The target was the glucose-specific phosphotransferase enzyme IIA component from Bacillota.

Target sequence: MSNQENVFETILAPMTGTAVAITEVPDPIFIEKILGDGIAIVPTEGKVVSPVDGTVSKVAETGHIYAVTSDNGVEVVIHVGLETVALNGKCFQIHVKEGDKVKAGDLLADADLEFIKETGRNSITPIVIGSSLEGKELVCEEGEVQAGKTVIMEIKQK

Starting binder: NYEGELSYEERKKKAEEIAKKLYDLFEKVAKKKSITARELVELIILILDFGYYGKESDVKKALKEFKKLFKAVN

In silico complex, binder last:
């Protein structure tokens, strides 16, 4: 049986940095995977890119959350930093709107990581799969990642 | 030094606004016994923002309702 033929979705890193287990996010909502399984990135660069080919399904008004619905129907939700909703958009430049078609690697936003850190906030960025994984397996890849280039998650058919 | 924090009253008001949207959407999904991908993403966003603004006990209650709703519609 070919292992390559069971990949349903390939998800690229939306930011450059270090990918870590979602359970390393210091926020109970993410640790307990209540909102879905996923991974997190400790970013070193502020550019946020689309992790998949698809359509932008949500842009939070304050620029701290982006969701992309892949062409295969997978919802990928990116929460840029922790507690960054409180910054009221001051650290984000939004480059897309809901309904925009995007390819993996297309720019969604620029985040000012230094501004986030100067306010005492953590820039760690959880990335969760906001759609059902029934009948599927999520495989996460930790380590050094580059925005729009490194695979961080694969969704495989069981 | 950035000091963009909301006052206690402003945070309380935001929490109430988010809770209303969250529970309205819980009710909508529960009535139709189905959830769209867009509704699920919206619930996730509302829960994340409520996690920041809401009282811990209210957030825990909302998370319990989310878990119950998700099981019921899958």
């Amino acid at each position: 049986m070919s292992n390559q033929e069971n990949v349903f979705e390939t998800i690229l890193a939306p930011m450059t940095g270090t990918a870590v287990a979602i359970t390393e996010v210091p926020d109970p909502i993410f640790i307990e995977k209540i909102l879905g399984d996923g991974i997190a990135i400790v970013p070193t660069e502020g550019k946020v890119v689309s992790p998949v080919d698809g359509t932008v399904s949500k842009v939070a008004e304050t620029g701290h959350i982006y969701a992309v619905t892949s062409d295969n129907g997978v919802e990928v939700v990116i929460h840029v930093g922790l507690e960054t909703v409180a910054l009221n958009g001051k650290c984000f430049q939004i480059h897309v709107k809901e309904g925009d078609k995007v390819k993996a690697g297309d720019l969604l936003a620029d985040a000012d990581l230094e501004f986030i850190k100067e306010t005492g906030r953590n820039s760690i960025t959880p990335i969760v799969i906001g759609s059902s994984l029934e009948g599927k397996e999520l495989v996460c890849e930790e380590g050094e990642v580059q925005a729009g280039k490194t695979v961080i998650m694969e969704i495989k058919q069981k | 030094n950035y000091e963009g924090e909301l006052s206690y009253e402003e945070r309380k008001k935001k929490a109430e606004e988010i809770a209303k949207k969250l529970y309205d959407l819980f009710e909508k999904v529960a009535k139709k016994k189905s959830i769209t991908a867009r509704e699920l993403v919206e619930l996730i966003i509302l829960i994340l923002d409520f996690g920041y603004y809401g009282k811990e006990s209210d957030v825990k209650k909302a998370l319990k309702e989310f878990k119950k709703l998700f099981k019921a519609v899958n």

All structures, and the effects of all edits, were inferred from computational predictions rather than measured.

## Variant 1: E3K

E3K reversed a charge in the binder's N-terminal loop, where the glutamate had no lasting contact with the target. It was expected to make no difference, and the starting design remained the incumbent. The lysine found no partner either.

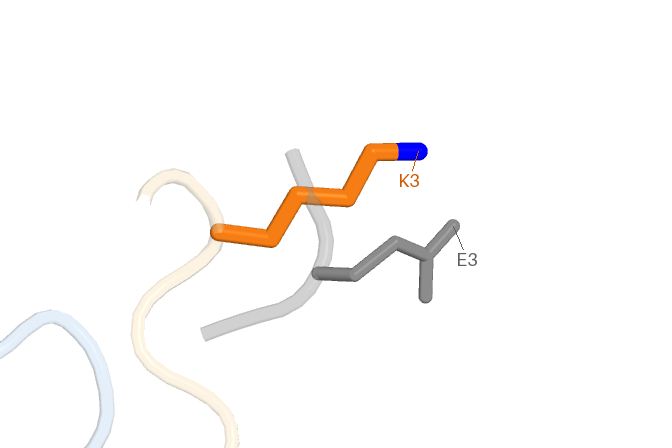
E3K, with the old side chain in gray and the new in orange; target residues, blue in close-ups, are too distant to appear here. The close-ups each come from a single predicted structure, whose polar contacts are dashed; the discussion ignores those that don't recur across predictions.

## Variant 2: L40T+G51M

Both edits fell in the binder's helix 2, where L40 rested on target G130 and G51 grazed target I29. The pair was expected to hurt and was dropped. T40 only skimmed G130, while M51 settled against I29. Lost packing at position 40 or crowding at 51 could have been responsible.

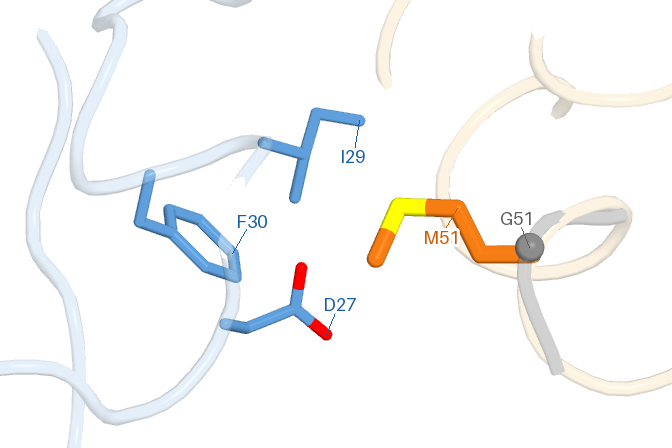
G51M beside target D27, I29 and F30.

## Variant 3: F66Y

F66Y added a hydroxyl to a helix 3 ring that lay against target loop residues I34 and L35. This was expected to help, and the variant became the incumbent. The tyrosine kept both contacts, while binder V41 gained packing against target A67, and binder I44 against target V77. No hydrogen bond to the target appeared for the hydroxyl, so the benefit may have come from a small resettling of helix 2.

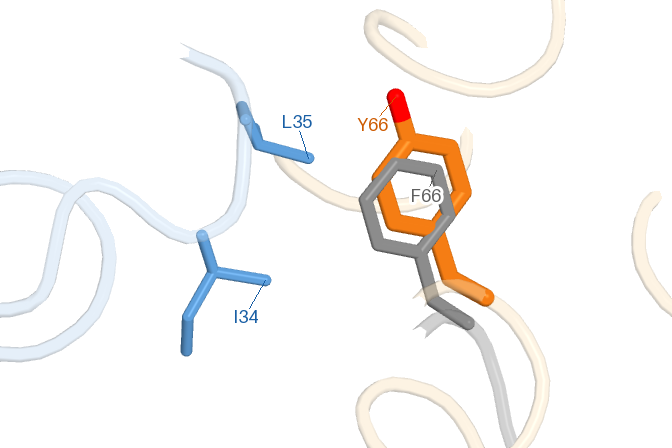
F66Y with target I34 and L35.

## Variant 4: E56P

In helix 3, E56P put proline in place of a glutamate that made no stable target contact. Predicted binding was unchanged, so the incumbent stayed. P56 was also clear of the target. Proline often disrupts helices, but this position appeared to tolerate it.

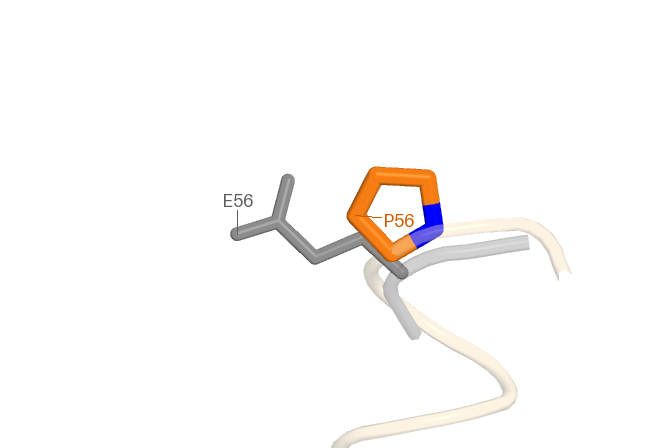
E56P, with no target residue near enough to draw.

## Variant 5: N1H+D49I

N1H changed the binder's first residue, which had no regular partner, and D49I replaced a helix 2 aspartate that hydrogen-bonded to target H64 and leaned on target V85. Together they were expected to hurt badly and were discarded. The binder could no longer be placed reliably, leaving no new contacts to interpret. Isoleucine cannot make that side-chain hydrogen bond, so D49I was the likelier cause, though it was not tested alone.

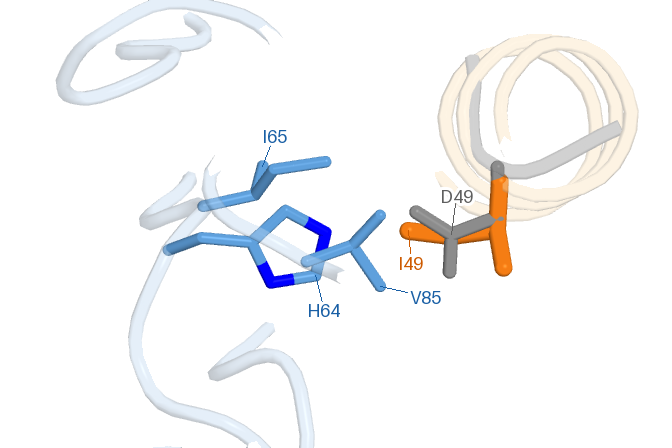
D49I laid onto the incumbent's pose, near target H64, I65 and V85.

## Variant 6: V59W+Y66V

Within helix 3, V59W enlarged a residue that brushed target I29, and Y66V removed the ring lying on target I34 and L35. The expected harm was large, and neither edit was kept. W59 still only brushed I29, and V66 scarcely reached the ring's former partners. Binder L48 traded target I65 for I29, and binder R38 gained a hydrogen bond to the backbone of target S57. Uncovering the hydrophobic loop was a plausible cause, although the bulky tryptophan may also have disturbed the helices.

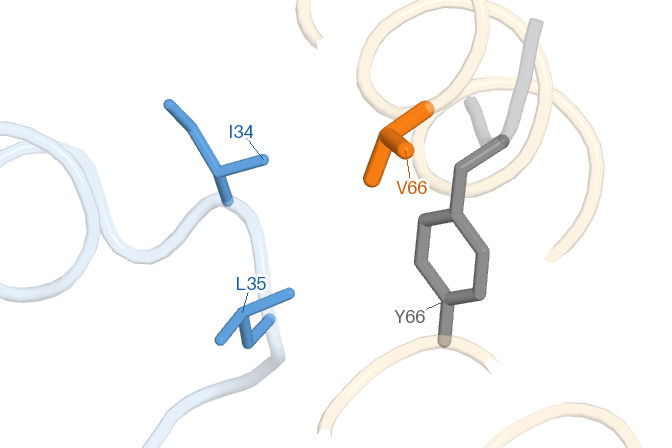
Y66V next to target I34 and L35.

## Variant 7: L22I

L22I moved the branch point of a helix 1 side chain with no persistent target contact. It was expected to help and joined F66Y in the incumbent. I22 stayed off the interface, but contacts shifted elsewhere. Binder I44 moved from target L35 to G130, binder L48 and L63 gained target I29 and L35 respectively, and binder K67 left target I34. Altered packing within the binder may have adjusted how helices 2 and 3 met the target.

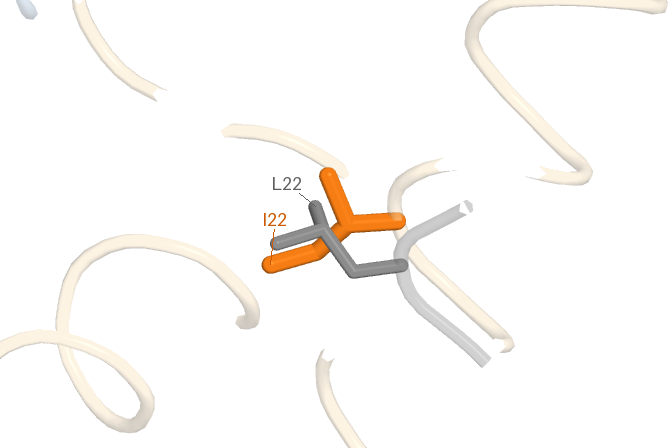
L22I, with no target residue in drawing range.

## Variant 8: I18L

I18L made the opposite swap at another helix 1 position lacking a regular target partner. It was expected neither to help nor to hurt and was left out. L18 gained no contact, and the interface offered no reason why this position responded differently from 22.

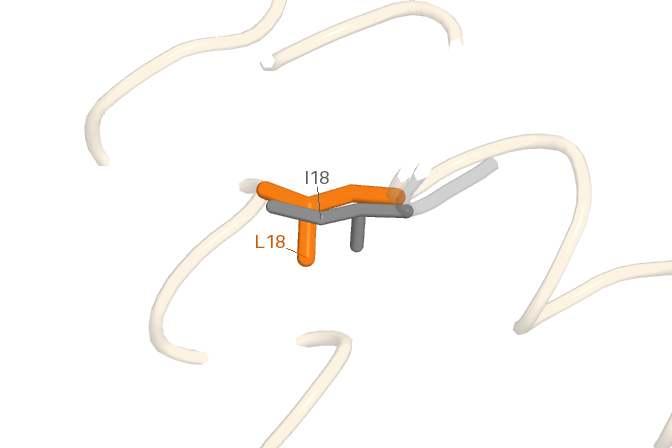
I18L, too far from the target for any of its residues to appear.

## Variant 9: I44Y+D49T

These edits altered helix 2, where I44 sat against target V77 and G130, and D49 hydrogen-bonded to target H64 while touching V85. The combination was expected to hurt severely, and the incumbent stood. No dependable binding pose emerged. Tyrosine may have been too large, and threonine, though polar, lacks aspartate's charge and reach, but this variant could not separate the two effects.

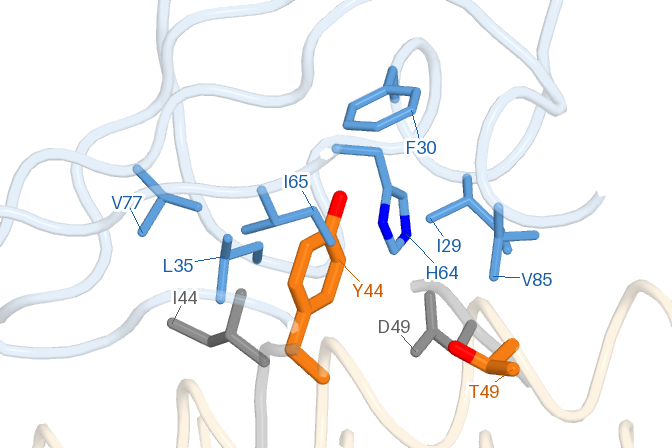
I44Y+D49T among target I29, F30, L35, H64, I65, V77 and V85.

## Variant 10: Y2F

Y2F took the hydroxyl off a binder loop residue that contacted target L87, F115 and T119. The expected effect was neutral, so tyrosine stayed. F2 held on to L87 and F115 and met target K90 in place of T119, suggesting that the hydroxyl contributed little.

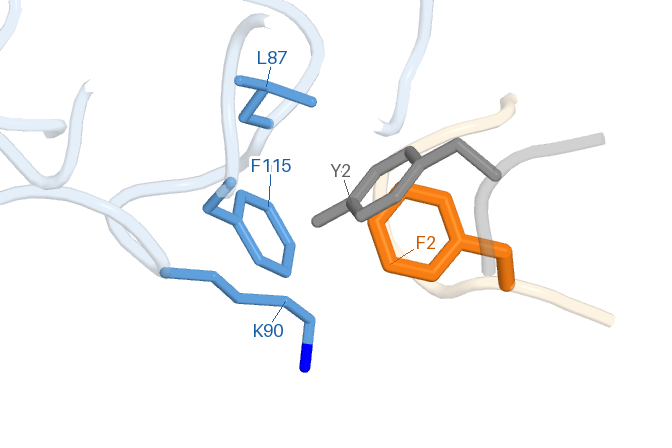
Y2F near target L87, K90 and F115, with the old binder laid onto the new pose.

## Variant 11: N74Y

At the binder's C-terminus, N74Y replaced an asparagine in glancing contact with target S132 and E134. No real change in binding was expected, and the edit was not retained. Y74 lay more fully against S132, while binder Y2 lost target T119. Packing by a probably mobile chain end seemed to count for little.

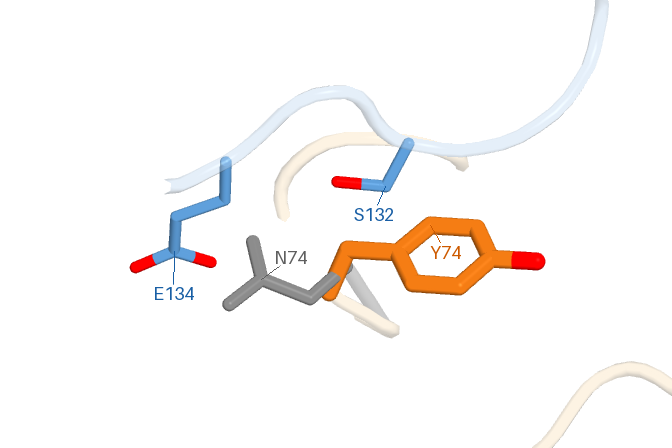
N74Y alongside target S132 and E134.

## Variant 12: L48V

L48V shortened a helix 2 leucine nestled among target I29, F30, L35, I65 and H79. This single edit was expected to hurt greatly and was rejected. Valine reached only F30 and H79. Other contacts rearranged too, with binder I44 returning from target G130 to L35, and binder L63 and F70 losing target L35 and S132 respectively. The short, branched side chain most likely left a hydrophobic pocket underfilled.

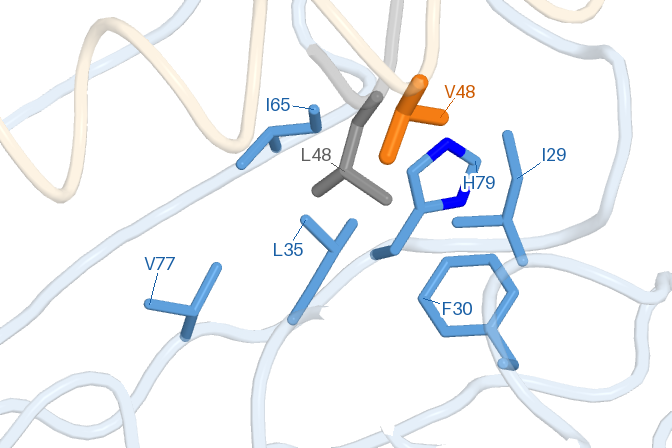
L48V surrounded by target I29, F30, L35, I65, V77 and H79.

## Variant 13: L40N+V41A

In helix 2, L40N replaced a leucine by now only loosely touching target E75, G130 and S131, and V41A trimmed a valine set against target K58, A67 and E75. The pair was expected to help, and both edits entered the incumbent.

N40 hydrogen-bonded to E75 and to the backbone of G130, while the backbone of A41 also bonded to E75. Binder A37 and R38 gained packing against target T69 and E98 respectively. Binder E42 lost its salt bridge to target K58 but stayed against it, and binder Y66 lost target I34. The smaller alanine may have let the helix approach while asparagine satisfied polar groups that leucine could not, but neither edit could be credited alone.

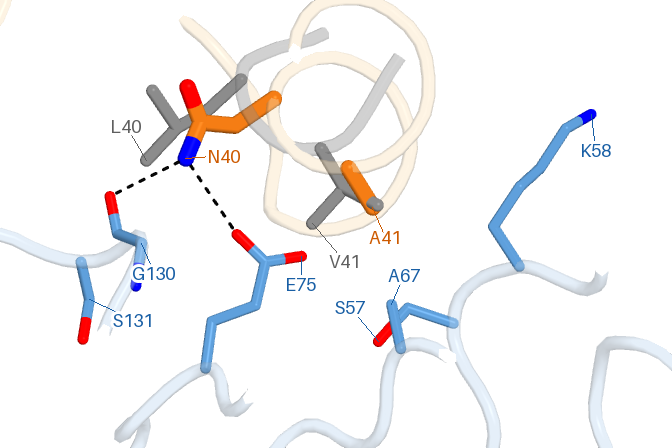
L40N+V41A with target S57, K58, A67, E75, G130 and S131.

## Variant 14: R38N

R38N removed a helix 2 arginine that lay against target E98 and formed a salt bridge with it. Binding was expected to stay about level, and arginine was retained. N38 hydrogen-bonded to E98 and touched target S57, which may have made up for the lost charge pair.

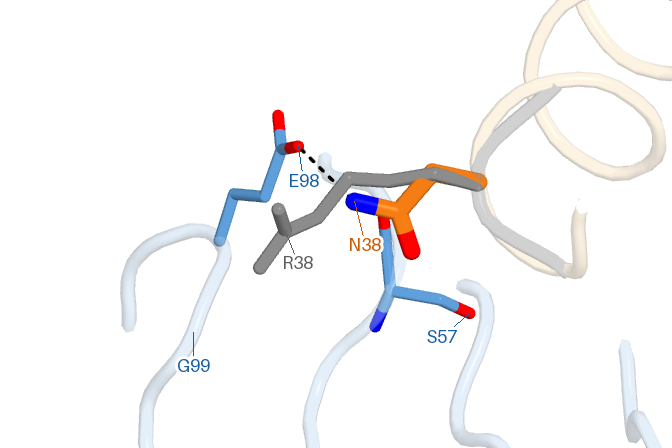
R38N near target S57, E98 and G99.

## Variant 15: Y2E+L48Y

Y2E replaced the loop tyrosine resting on target K90 and F115, while L48Y enlarged the helix 2 residue surrounded by target I29, F30, L35, I65 and H79. Neither net help nor harm was expected, so the incumbent remained. E2 had no lasting contact and binder F70 lost target G130, but Y48 kept all of leucine's partners. Unless the edits offset each other, the loop contact was dispensable and the pocket accepted a larger residue much more readily than a smaller one.

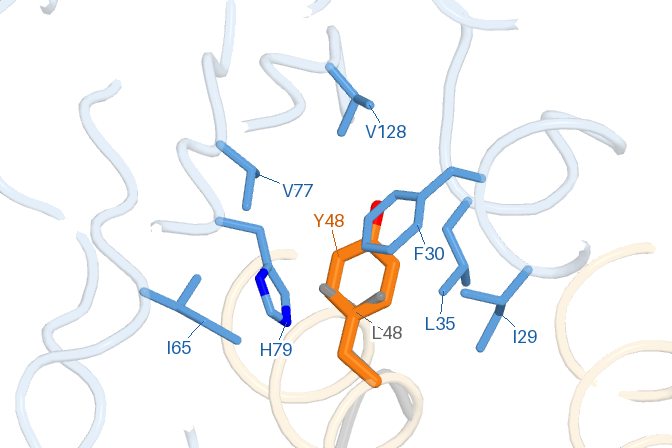
L48Y amid target I29, F30, L35, I65, V77, H79 and V128.

## Variant 16: I44Y

I44Y now came alone, replacing a helix 2 isoleucine that contacted target L35 and V77. It was expected to hurt and was set aside. Tyrosine kept both partners and added target V128, so the contacts did not explain the loss. The ring may have crowded the interface or buried its hydroxyl without a partner.

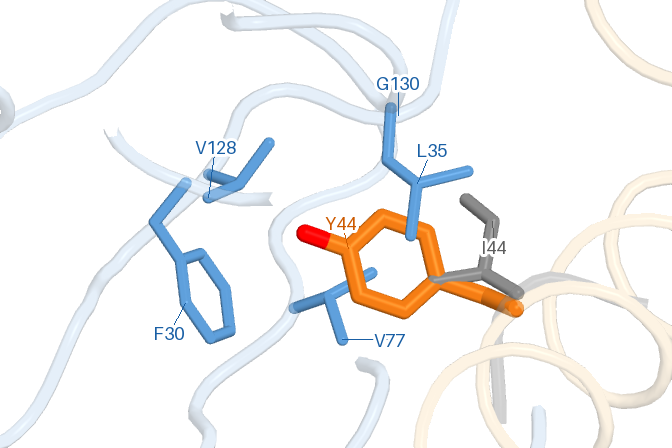
I44Y with target F30, L35, V77, V128 and G130.

## Variant 17: I45F

I45F introduced a ring at the next helix 2 position, where isoleucine lay on target K58 and I65. Expected binding hardly moved, and the edit was not carried forward. F45 additionally reached target V59, A60, Y66, A67 and V77, and the binder's own Y66 regained target I34. The cost of fitting the ring in may have cancelled the benefit of its wider footprint.

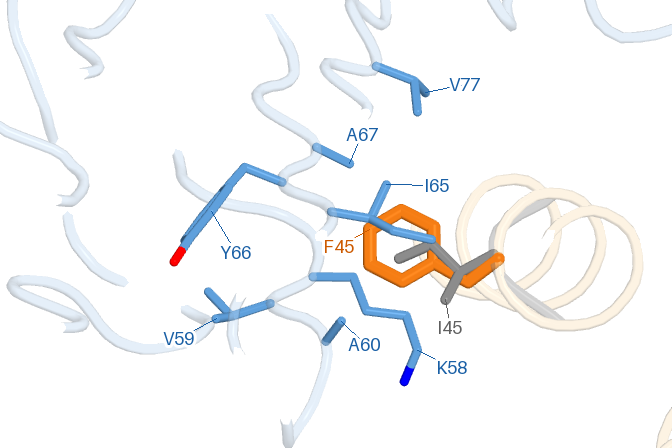
I45F beside target K58, V59, A60, I65, Y66, A67 and V77.

## Variant 18: Y52R

Y52R put a positive charge in place of a helix 2 ring covering target E83, V85 and A86. The change was expected to hurt, so tyrosine stayed. R52 still touched E83 and V85, but it lost A86 and came close to target R121. Charge repulsion and poorer packing probably both contributed.

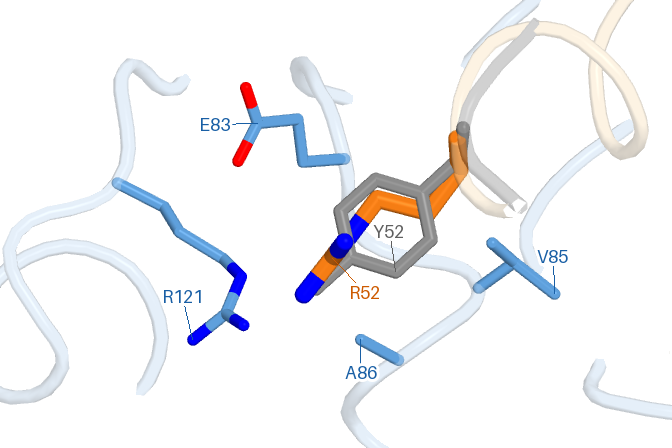
Y52R with target E83, V85, A86 and R121.

## Variant 19: E5D

E5D shortened an acidic residue in the binder's N-terminal loop that had no consistent target contact. It was expected to be neutral and was not adopted. The aspartate likewise engaged nothing on the target.

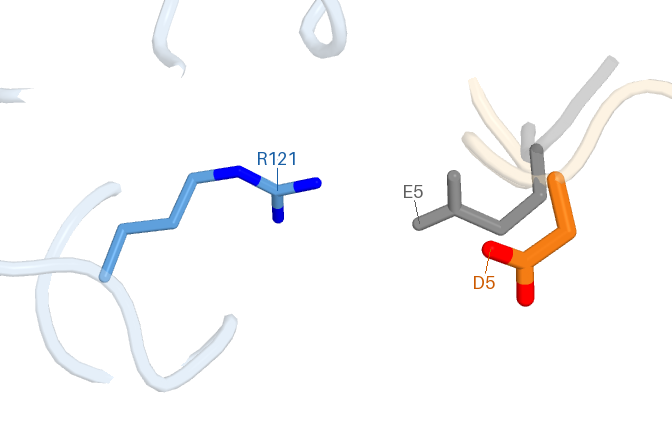
E5D and target R121.

## The resulting design

The best design was variant 13, carrying L22I+L40N+V41A+F66Y, and it was predicted to bind far better than the start.

Final binder: NYEGELSYEERKKKAEEIAKKIYDLFEKVAKKKSITARENAELIILILDFGYYGKESDVKKALKEYKKLFKAVN

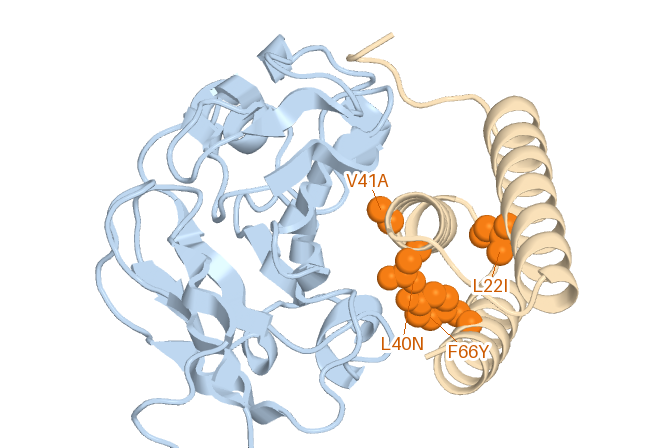
The whole final complex, with the target in pale blue, the binder in pale orange and side chains that differ from the start as orange spheres.

## What this target wants from a binder

The predictions favored an interface carried by helix 2, with binder position 48 filling the pocket formed by target I29, F30, L35, I65 and H79. Leucine suited it, and tyrosine appeared acceptable. Isoleucine was preferred to tyrosine at binder position 44, whereas 45 took isoleucine or phenylalanine.

Around that core, the favored binder paired N40 with a small A41 for hydrogen bonding at target E75 and G130. It also kept D49 against target H64 and Y52 over target E83, V85 and A86. On helix 3, tyrosine did best at position 66 beside target L35, and I22 in helix 1 seemed to help indirectly. Edits to the binder's terminal loops appeared to matter little.

The predictions argued against shrinking binder L48 to valine, putting tyrosine at 44, or placing arginine at 52 near target R121. They also disfavored replacing D49 or removing the ring at 66, although that evidence came only from paired edits.